# Fitting a nanobody to a response regulatory domain from Niabella

How can one binder satisfy a surface that mixes opposite charges, hydroxyl groups and greasy side chains? This site on a response regulatory domain-containing protein from Niabella poses that problem across helices and neighbouring loops. Covering a polar group costs it its water, so a binder must offer partners while also fitting the nonpolar surface.

Target sequence: MKKDVLIIEDDNDTGYLVAYVLKGAHYEVRRGASASDLEFELSAKLPDVILLDIMLPDGNGIDLCRKIKKSKLTSHIPVIIMSAHQSGNLEAARADGFINKTFRIMEVIASVKRVC

Starting nanobody: DVQLQESGGGSVQAGGSLTLSCTASGLISSDTLMGWYRQAPGKERELIATIKGTSDAKYKDSVQGRFIITRDNTGDNTKSTVTLQMNRLKPEDTAVYYCNTLDLDLDRLTWGQGTRVTVSS

The predicted pose of the binder on its target:
């Protein structure tokens, strides 16, 4: 069975590129653009990994990651944080990985494979 | 704790309408996500609509424009009712419809028992 990757990214071009790359690597991909989309998709089906942007129109990806890791319902799901800027709070959120969208987006397959 | 009870299911001819209701017992915050799912015979359960607050609604493409989710929170917040107005029903809408709520802060996922909808051609 293919692994299911949930991408939460409000920039459509970045979200499309990440999804395109992962589909080419034979992952199933779902996309959302907001914290409410994350809640929507989690209630539909728990994914095998979440790629989560820090800057979302209705929330902060660091805080969302912390919530995911704290809940018994979702704490098993690896979370990879995506950011255009360096973040110093990744350890507090207990993220499983990090991708710098500006310089290292091409590493998305390796990052997903490492946590799945 | 929260319990959910669906009602309003039944049989209807294609093109018809039905209104489903989901009543929550217990305290649910107005910001808690509530949703409707359905499971057709031989298929996986699928999410078709959610609402957060009273106006932040989202829909699966297959029901967009035909289904309307609304939510009414009573003034004291001890009851919450979510309604799914289903218009221009098609035979492929035949399913058991489930209500749910997800609250990650309270580590809570609650499902109702389901209400059956049958749409005949």
């Amino acid at each position: 069975m293919k692994k299911d990757v949930l991408i939460i990214e409000d920039d459509n071009d970045t979200g499309y590129l990440v999804a395109y790359v992962l589909k080419g690597a034979h992952y199933e991909v779902r996309r959302g653009a907001s914290a409410s989309d994350l809640e929507f998709e989690l209630s539909a089906k728990l994914p095998d990994v979440i790629l989560l942007d820090i800057m979302l129109p209705d929330g902060n990806g660091i805080d969302l990651c912390r919530k995911i890791k704290k809940s018994k319902l979702t704490s098993h799901i690896p979370v990879i944080i995506m950011s255009a800027h360096q973040s110093g709070n990744l350890e507090a959120a207990r993220a499983d990985g990090f991708i710098n969208k500006t310089f290292r987006i091409m590493e998305v397959i390796a990052s997903v494979k490492r946590v799945c | 704790d929260v319990q959910l009870q669906e009602s309003g299911g039944g049989s209807v001819q294609a093109g018809g309408s039905l209104t489903l209701s989901c009543t929550a017992s217990g305290l649910i915050s107005s910001d808690t996500l509530m949703g409707w799912y359905r499971q057709a015979p031989g298929k996986e359960r699928e999410l078709i609509a959610t609402i957060k607050g009273t106006s932040d609604a989202k829909y699966k493409d297959s029901v967009q424009g035909r289904f309307i989710i609304t939510r009414d929170n009573t003034g004291d917040n001890t009851k919450s009712t979510v309604t799914l107005q289903m218009n221009r029903l098609k035979p492929e809408d035949t399913a058991v419809y489930y209500c749910n709520t997800l609250d990650l802060d309270l580590d809570r996922l609650t499902w109702g028992q389901g209400t059956r909808v049958t749409v005949s051609s």

Every structure and binding outcome here comes from prediction, and none from experiment. Residues are numbered sequentially along each chain, without an antibody numbering scheme. Mutations are always in the nanobody. Each design is compared with the parent sequence, meaning the best so far, and its mutations are kept only if it becomes the new parent.

## The CDR loops and their helical partners

Q: L33 in CDR1 rests against target E39. What does L33M do?

A: Predicted binding is essentially unchanged. M33 keeps the E39 contact and also reaches target F40. Methionine is flexible and similarly nonpolar, so it probably fills much the same role as leucine.

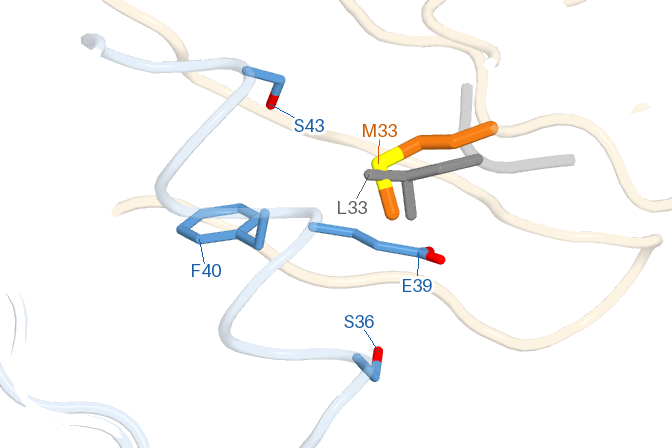
L33M near target S36, E39, F40 and S43, with the old side chain gray, the new one orange and target residues blue. Here and below, any dashes link polar atoms that lie close in one sampled model; some don't hold up in repeat predictions, and the text doesn't count them.

Q: In CDR3, L104 touches target S71, D105 forms a salt bridge with target K67, and L109 grazes target L73. How do L104M, D105E and L109K fare together?

A: The design is inferior by the score. It has no reliable docked arrangement to inspect. Glutamate preserves the charge but changes the reach, and lysine may put a charge beside a leucine, though no one mutation can be blamed.

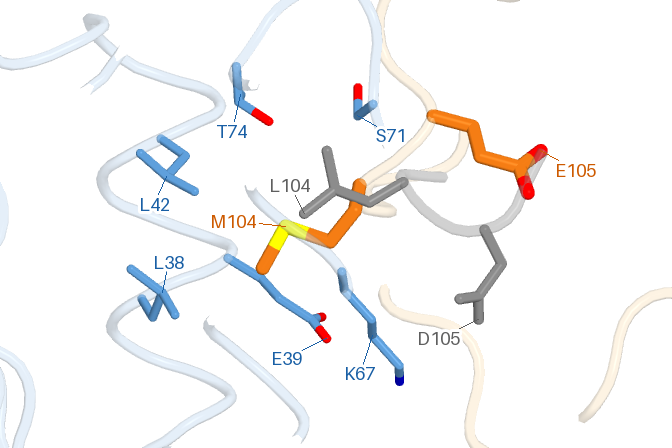
L104M and D105E with target L38, E39, L42, K67, S71 and T74.

Q: K58 in CDR2 lies against target S36, D37 and F40, forming a salt bridge with D37. D105 pairs with target K67, and D107 hydrogen-bonds to target S71 and the backbone of K72 and L73. What follows from K58H, D105W and D107L?

A: A large predicted loss follows, and the binding mode becomes uncertain. Giving up the charged groups behind both salt bridges and the loop hydrogen bonds is a plausible collective cause.

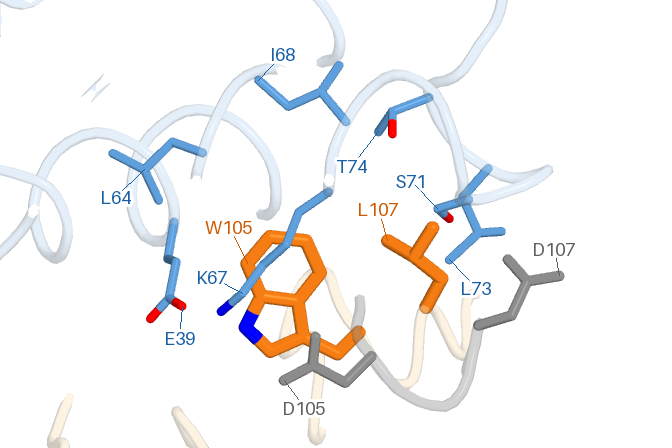
D107L and D105W, overlaid on the parent's pose, near target K67, S71 and L73.

## CDR3 beside the target's S71 loop and S43

Q: D107 sits against target S71 and K72 and hydrogen-bonds along that loop. What is the effect of D107S alone?

A: By the score, the two are about level. S107 retains the contact and backbone hydrogen bond with target K72, while the nanobody's L104 backbone gains a bond to target S71. That new bond may offset those serine gives up.

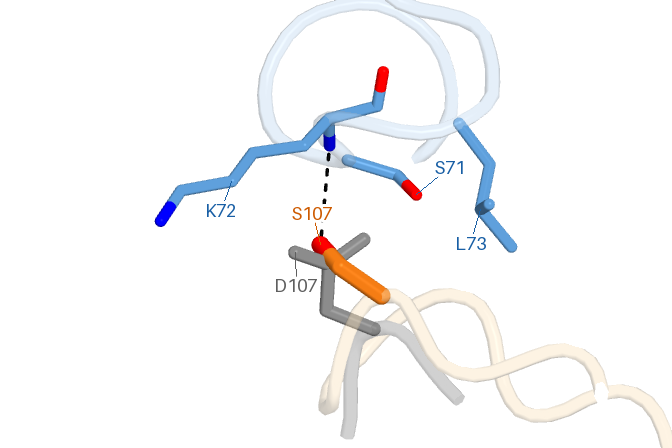
D107S beside target S71, K72 and L73.

Q: L102 in CDR3 leans on target S43. How does L102Y compare?

A: Predicted binding is reduced. The nanobody cannot be placed with confidence, so contacts offer no explanation. The shape of tyrosine or the placement of its hydroxyl may suit this spot poorly.

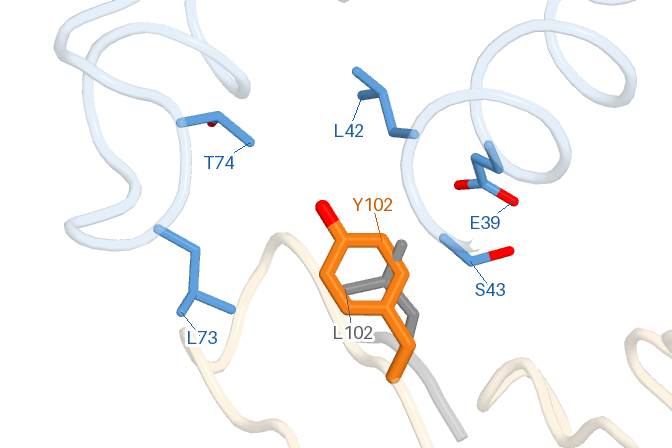
L102Y among target E39, L42, S43, L73 and T74.

Q: L33 touches target E39, G53 in CDR2 has no lasting partner, and D107 bonds to the target's S71 loop. What happens with L33P, G53T and D107N?

A: This design is far inferior by the score, with no dependable pose. Introducing proline and removing glycine both restrict the backbone, which could distort CDR1 and CDR2, but the three effects are not separated.

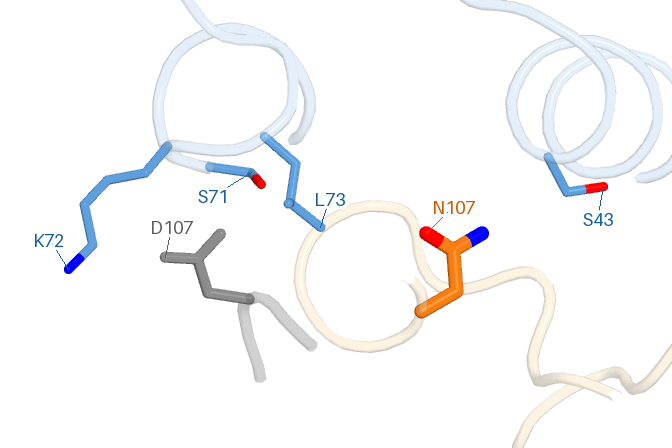
D107N, overlaid on the parent's pose, with target S43, S71, K72 and L73.

Q: D107 accepts hydrogen bonds from the target loop using a short side chain. What does D107Q bring?

A: It brings a predicted loss, and the docking is unresolved. Glutamine is both longer and neutral. Since neutral serine is tolerated in this parent, length is the likelier problem.

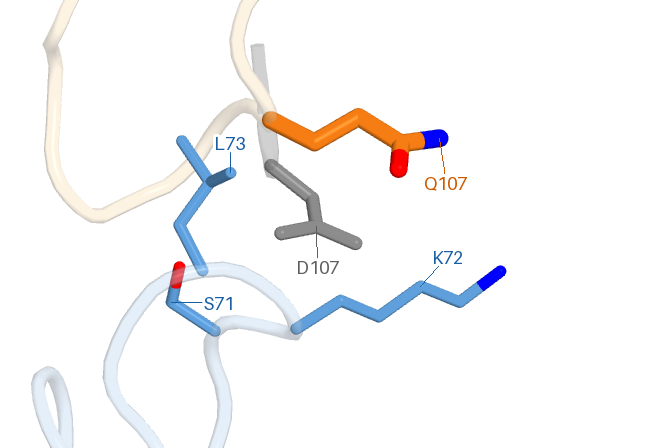
D107Q next to target S71, K72 and L73.

Q: The carboxylate of D107 meets target S71 and the adjacent backbone. How does D107E, with the same charge, perform?

A: Predicted binding is reduced, and no trustworthy complex emerges. Charge alone is evidently insufficient. As with glutamine, the extra methylene probably carries the polar end past its partners.

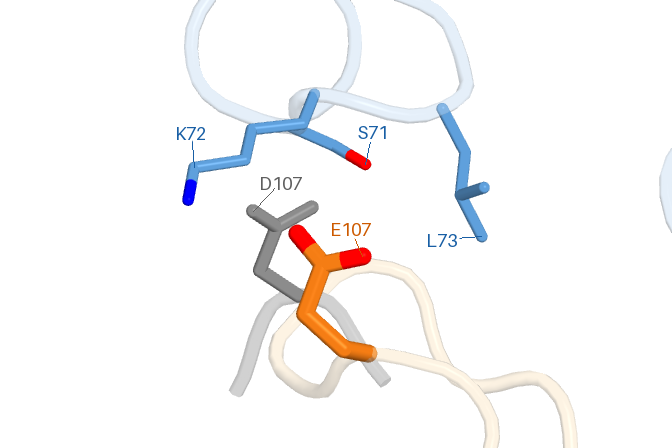
D107E alongside target S71, K72 and L73.

## CDR1 and CDR2 at target E39 and F40

Q: L33 contacts target E39, while in CDR2 T50 contacts target F40 and K52 forms a salt bridge with E39. What comes of L33Y, T50E and K52F?

A: The predicted loss is large, and the pose is indeterminate. The combination removes a positive partner for target E39 and adds an acid and two rings nearby. Repulsion and crowding could both contribute.

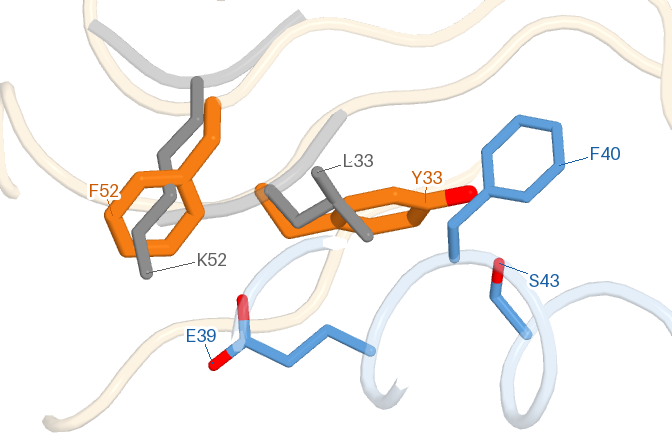
K52F and L33Y, overlaid on the parent's pose, near target E39, F40 and S43.

Q: T50 and K58 both touch target F40, K58 also pairs with target D37, and D107 bonds to the S71 loop. How do T50L, K58T and D107Y fare?

A: Predicted binding is sharply reduced, without a settled placement. Threonine cannot reproduce lysine's reach or salt bridge, and tyrosine is much bulkier than aspartate. This design alone cannot apportion the damage.

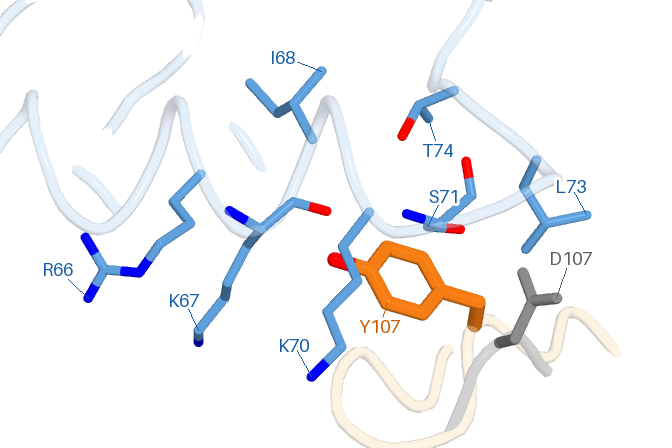
D107Y, overlaid on the parent's pose, near target K67, S71 and L73.

## CDR3 around target K67 and L73

Q: D107 nestles against target S71 and K72. What does D107Y do on its own?

A: It is far inferior by the score and yields no reliable pose. This mutation therefore suffices for a large predicted loss, without the two that accompany it above. The ring is probably too big to approach the loop as aspartate does.

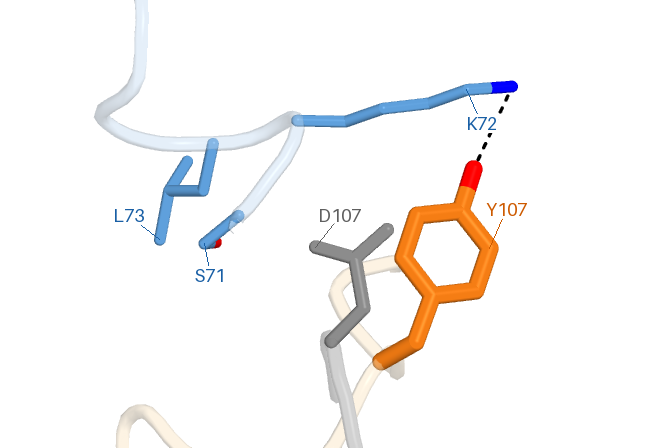
D107Y facing target S71, K72 and L73.

Q: L102 touches target S43, D107 bonds to the S71 loop, and L109 only brushes target L73. What is the result of L102Q, D107N and L109I?

A: Predicted binding is roughly unchanged. Q102 adds a hydrogen bond to target S43, and I109 settles against target L73. N107, close to aspartate in size, keeps the bonds to target S71 and the K72 backbone but not the one to L73. The salt bridge from D105 to target K67 disappears, so gains and losses may cancel.

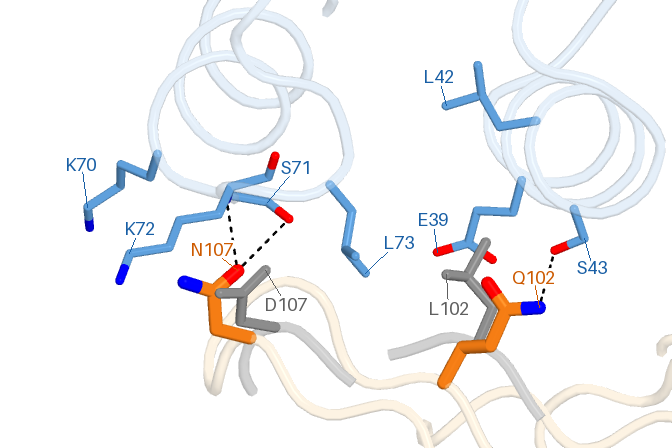
D107N and L102Q near target S43, S71, K72 and L73.

Q: K52 pairs with target E39, L104 touches target S71, and D105 pairs with target K67. What do K52F, L104S and D105R produce?

A: They produce a large predicted loss and an uncertain binding mode. Both of those salt bridges become impossible, and arginine may repel target K67, although the individual effects are unknown.

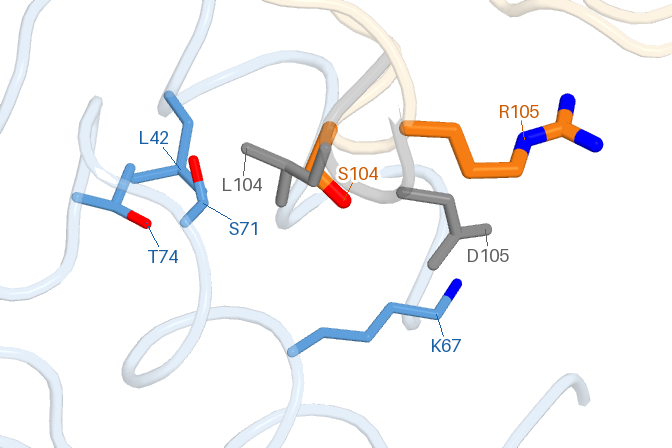
L104S and D105R, overlaid on the parent's pose, with target L42, K67, S71 and T74.

Q: The partner of L102 is target S43. How does L102W compare?

A: Predicted binding is improved, and this design becomes the parent sequence. W102 keeps the S43 contact and extends to target L42, L73 and T74. The broad indole probably buries nonpolar surface between helix and loop. Given the tyrosine result, the particular shape seems to matter more than simply having a ring.

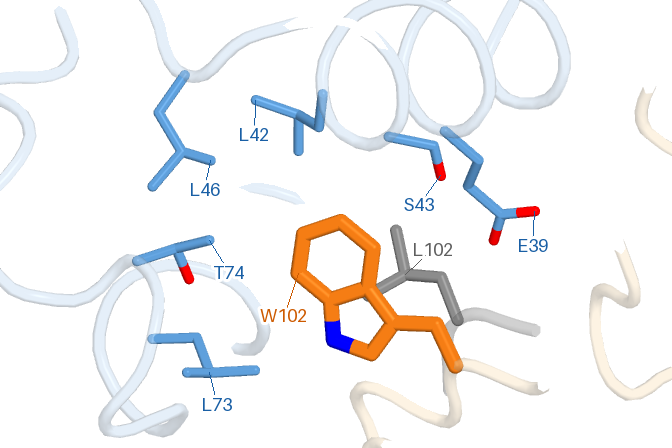
L102W among target E39, L42, S43, L46, L73 and T74.

Q: In the W102 parent, D56 in CDR2 hydrogen-bonds to target S36, L104 skims target S71 and T74, and D105 pairs with target K67. What happens with D56S, L104F and D105W?

A: Predicted binding falls steeply. S56 has no steady partner, F104 meets target L42, and W105 lies against target K67 with no charge to offer. The new ring contacts apparently fail to repay the lost polar bonds.

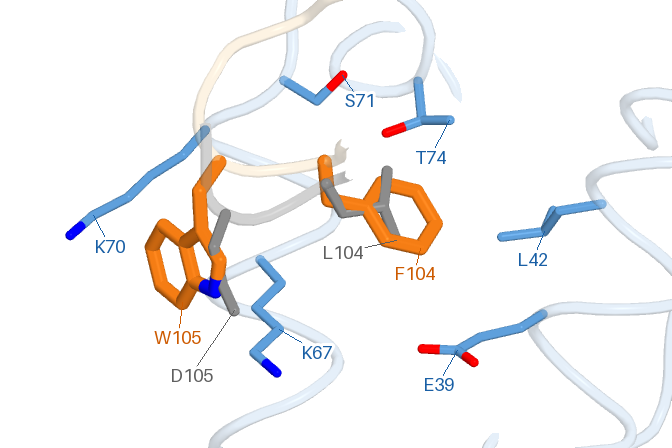
L104F and D105W near target E39, L42, K67 and S71.

Q: L104 lightly contacts target S71 and T74, D107 bonds to target S71 and K72, and L109 now rests on target L73. How do L104F, D107S and L109D fare?

A: The design is far inferior by the score. F104 touches target E39 and S71, bonding to S71 through its backbone, while S107 holds only target K72. D109 hardly reaches target L73, and D105 no longer lies against target K67. An acid beside leucine and a looser hold on the loop are possible causes, neither isolated here.

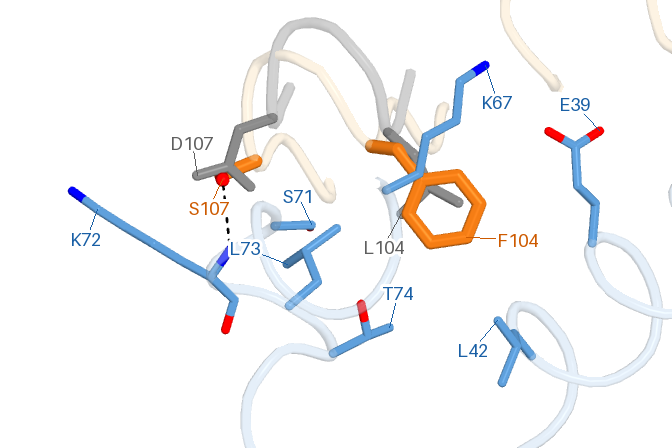
D107S and L104F near target E39, S71, K72 and L73.

## CDR2 and CDR3 across the site

Q: K52 forms a salt bridge with target E39, T54 in CDR2 has no consistent contact, and L104 grazes target S71 and T74. What follows from K52N, T54S and L104W?

A: There is a predicted gain, and all three mutations enter the parent sequence. N52 hydrogen-bonds to target E39, S54 remains without a partner, and W104 lies against target L42 and K67. D56 loses its bond to target S36, and D105 its salt bridge and contact with K67. Tryptophan covering leucine and lysine's hydrocarbon stem could outweigh those losses, but credit belongs to the set.

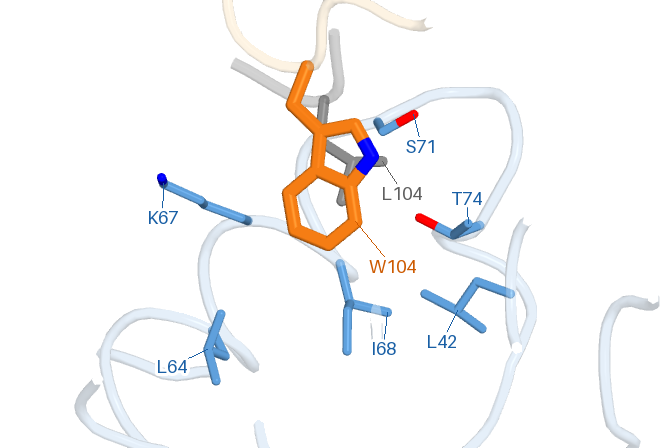
L104W among target L42, L64, K67, I68, S71 and T74.

Q: With W102 and W104 present, D107 still bonds to target S71 and the K72 backbone. What does D107S do in this setting?

A: Predicted binding is greatly reduced, unlike in the starting sequence. S107 keeps target K72 but loses S71, and W102 picks up target L46. No compensating backbone bond appears from position 104, which may explain the difference. Tolerance in one parent need not transfer to another.

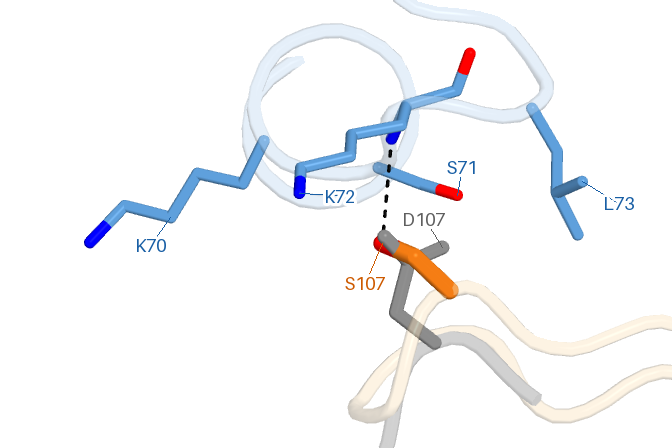
D107S with target K70, S71, K72 and L73.

Q: K58 spans target S36, D37 and F40, Y59 in CDR2 just brushes F40, and W104 covers target L42 and K67. What comes of K58V, Y59K and W104D?

A: The predicted loss is large, leaving no credible pose. Removing the salt bridge to target D37 and a broad nonpolar contact probably weakens both sides of the interface, though neither change is tested alone.

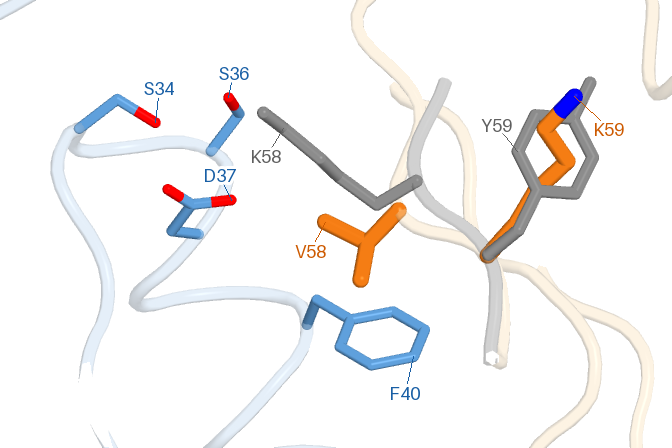
K58V and Y59K, overlaid on the parent's pose, near target S34, S36, D37 and F40.

## What the target asks of a binder

The best design overall carries K52N, T54S, L102W and L104W. It is far superior to the start by the score, and its interface is predicted with confidence.

Final nanobody: DVQLQESGGGSVQAGGSLTLSCTASGLISSDTLMGWYRQAPGKERELIATINGSSDAKYKDSVQGRFIITRDNTGDNTKSTVTLQMNRLKPEDTAVYYCNTWDWDLDRLTWGQGTRVTVSS

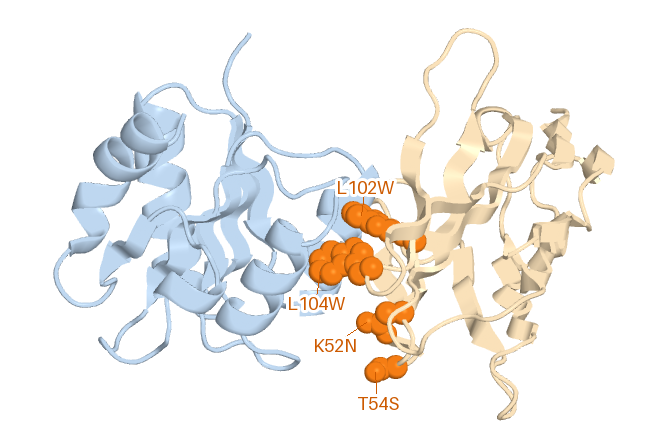
The whole final complex, with the target pale blue, the nanobody pale orange and side chains that differ from the start as orange spheres.

The predictions favor tryptophan at nanobody position 102, covering target L42, L73 and T74. Tryptophan at 104 against target L42 and K67, and asparagine at 52 bonding to target E39, are supported only as part of a combination. Position 107 calls for a short hydrogen-bonding side chain at the S71 loop, with aspartate the safest choice.

Around target F40, the modelled interface uses framework L47, T50 and K58, whose positive charge pairs with target D37. Every design replacing K58 shows a predicted loss, though always with other mutations present. Framework Y37 bonds to the backbone of target S43, and nonpolar L33 and L109 meet target E39 and L73, respectively. Nanobody D31 now supplies the salt bridge to target K67, while nanobody D56 sits near the like-charged target D58, a possible liability.

The predictions argue against long or bulky side chains at 107, serine there in the final sequence, tyrosine at 102, and giving up several polar partners at once merely to add bulk.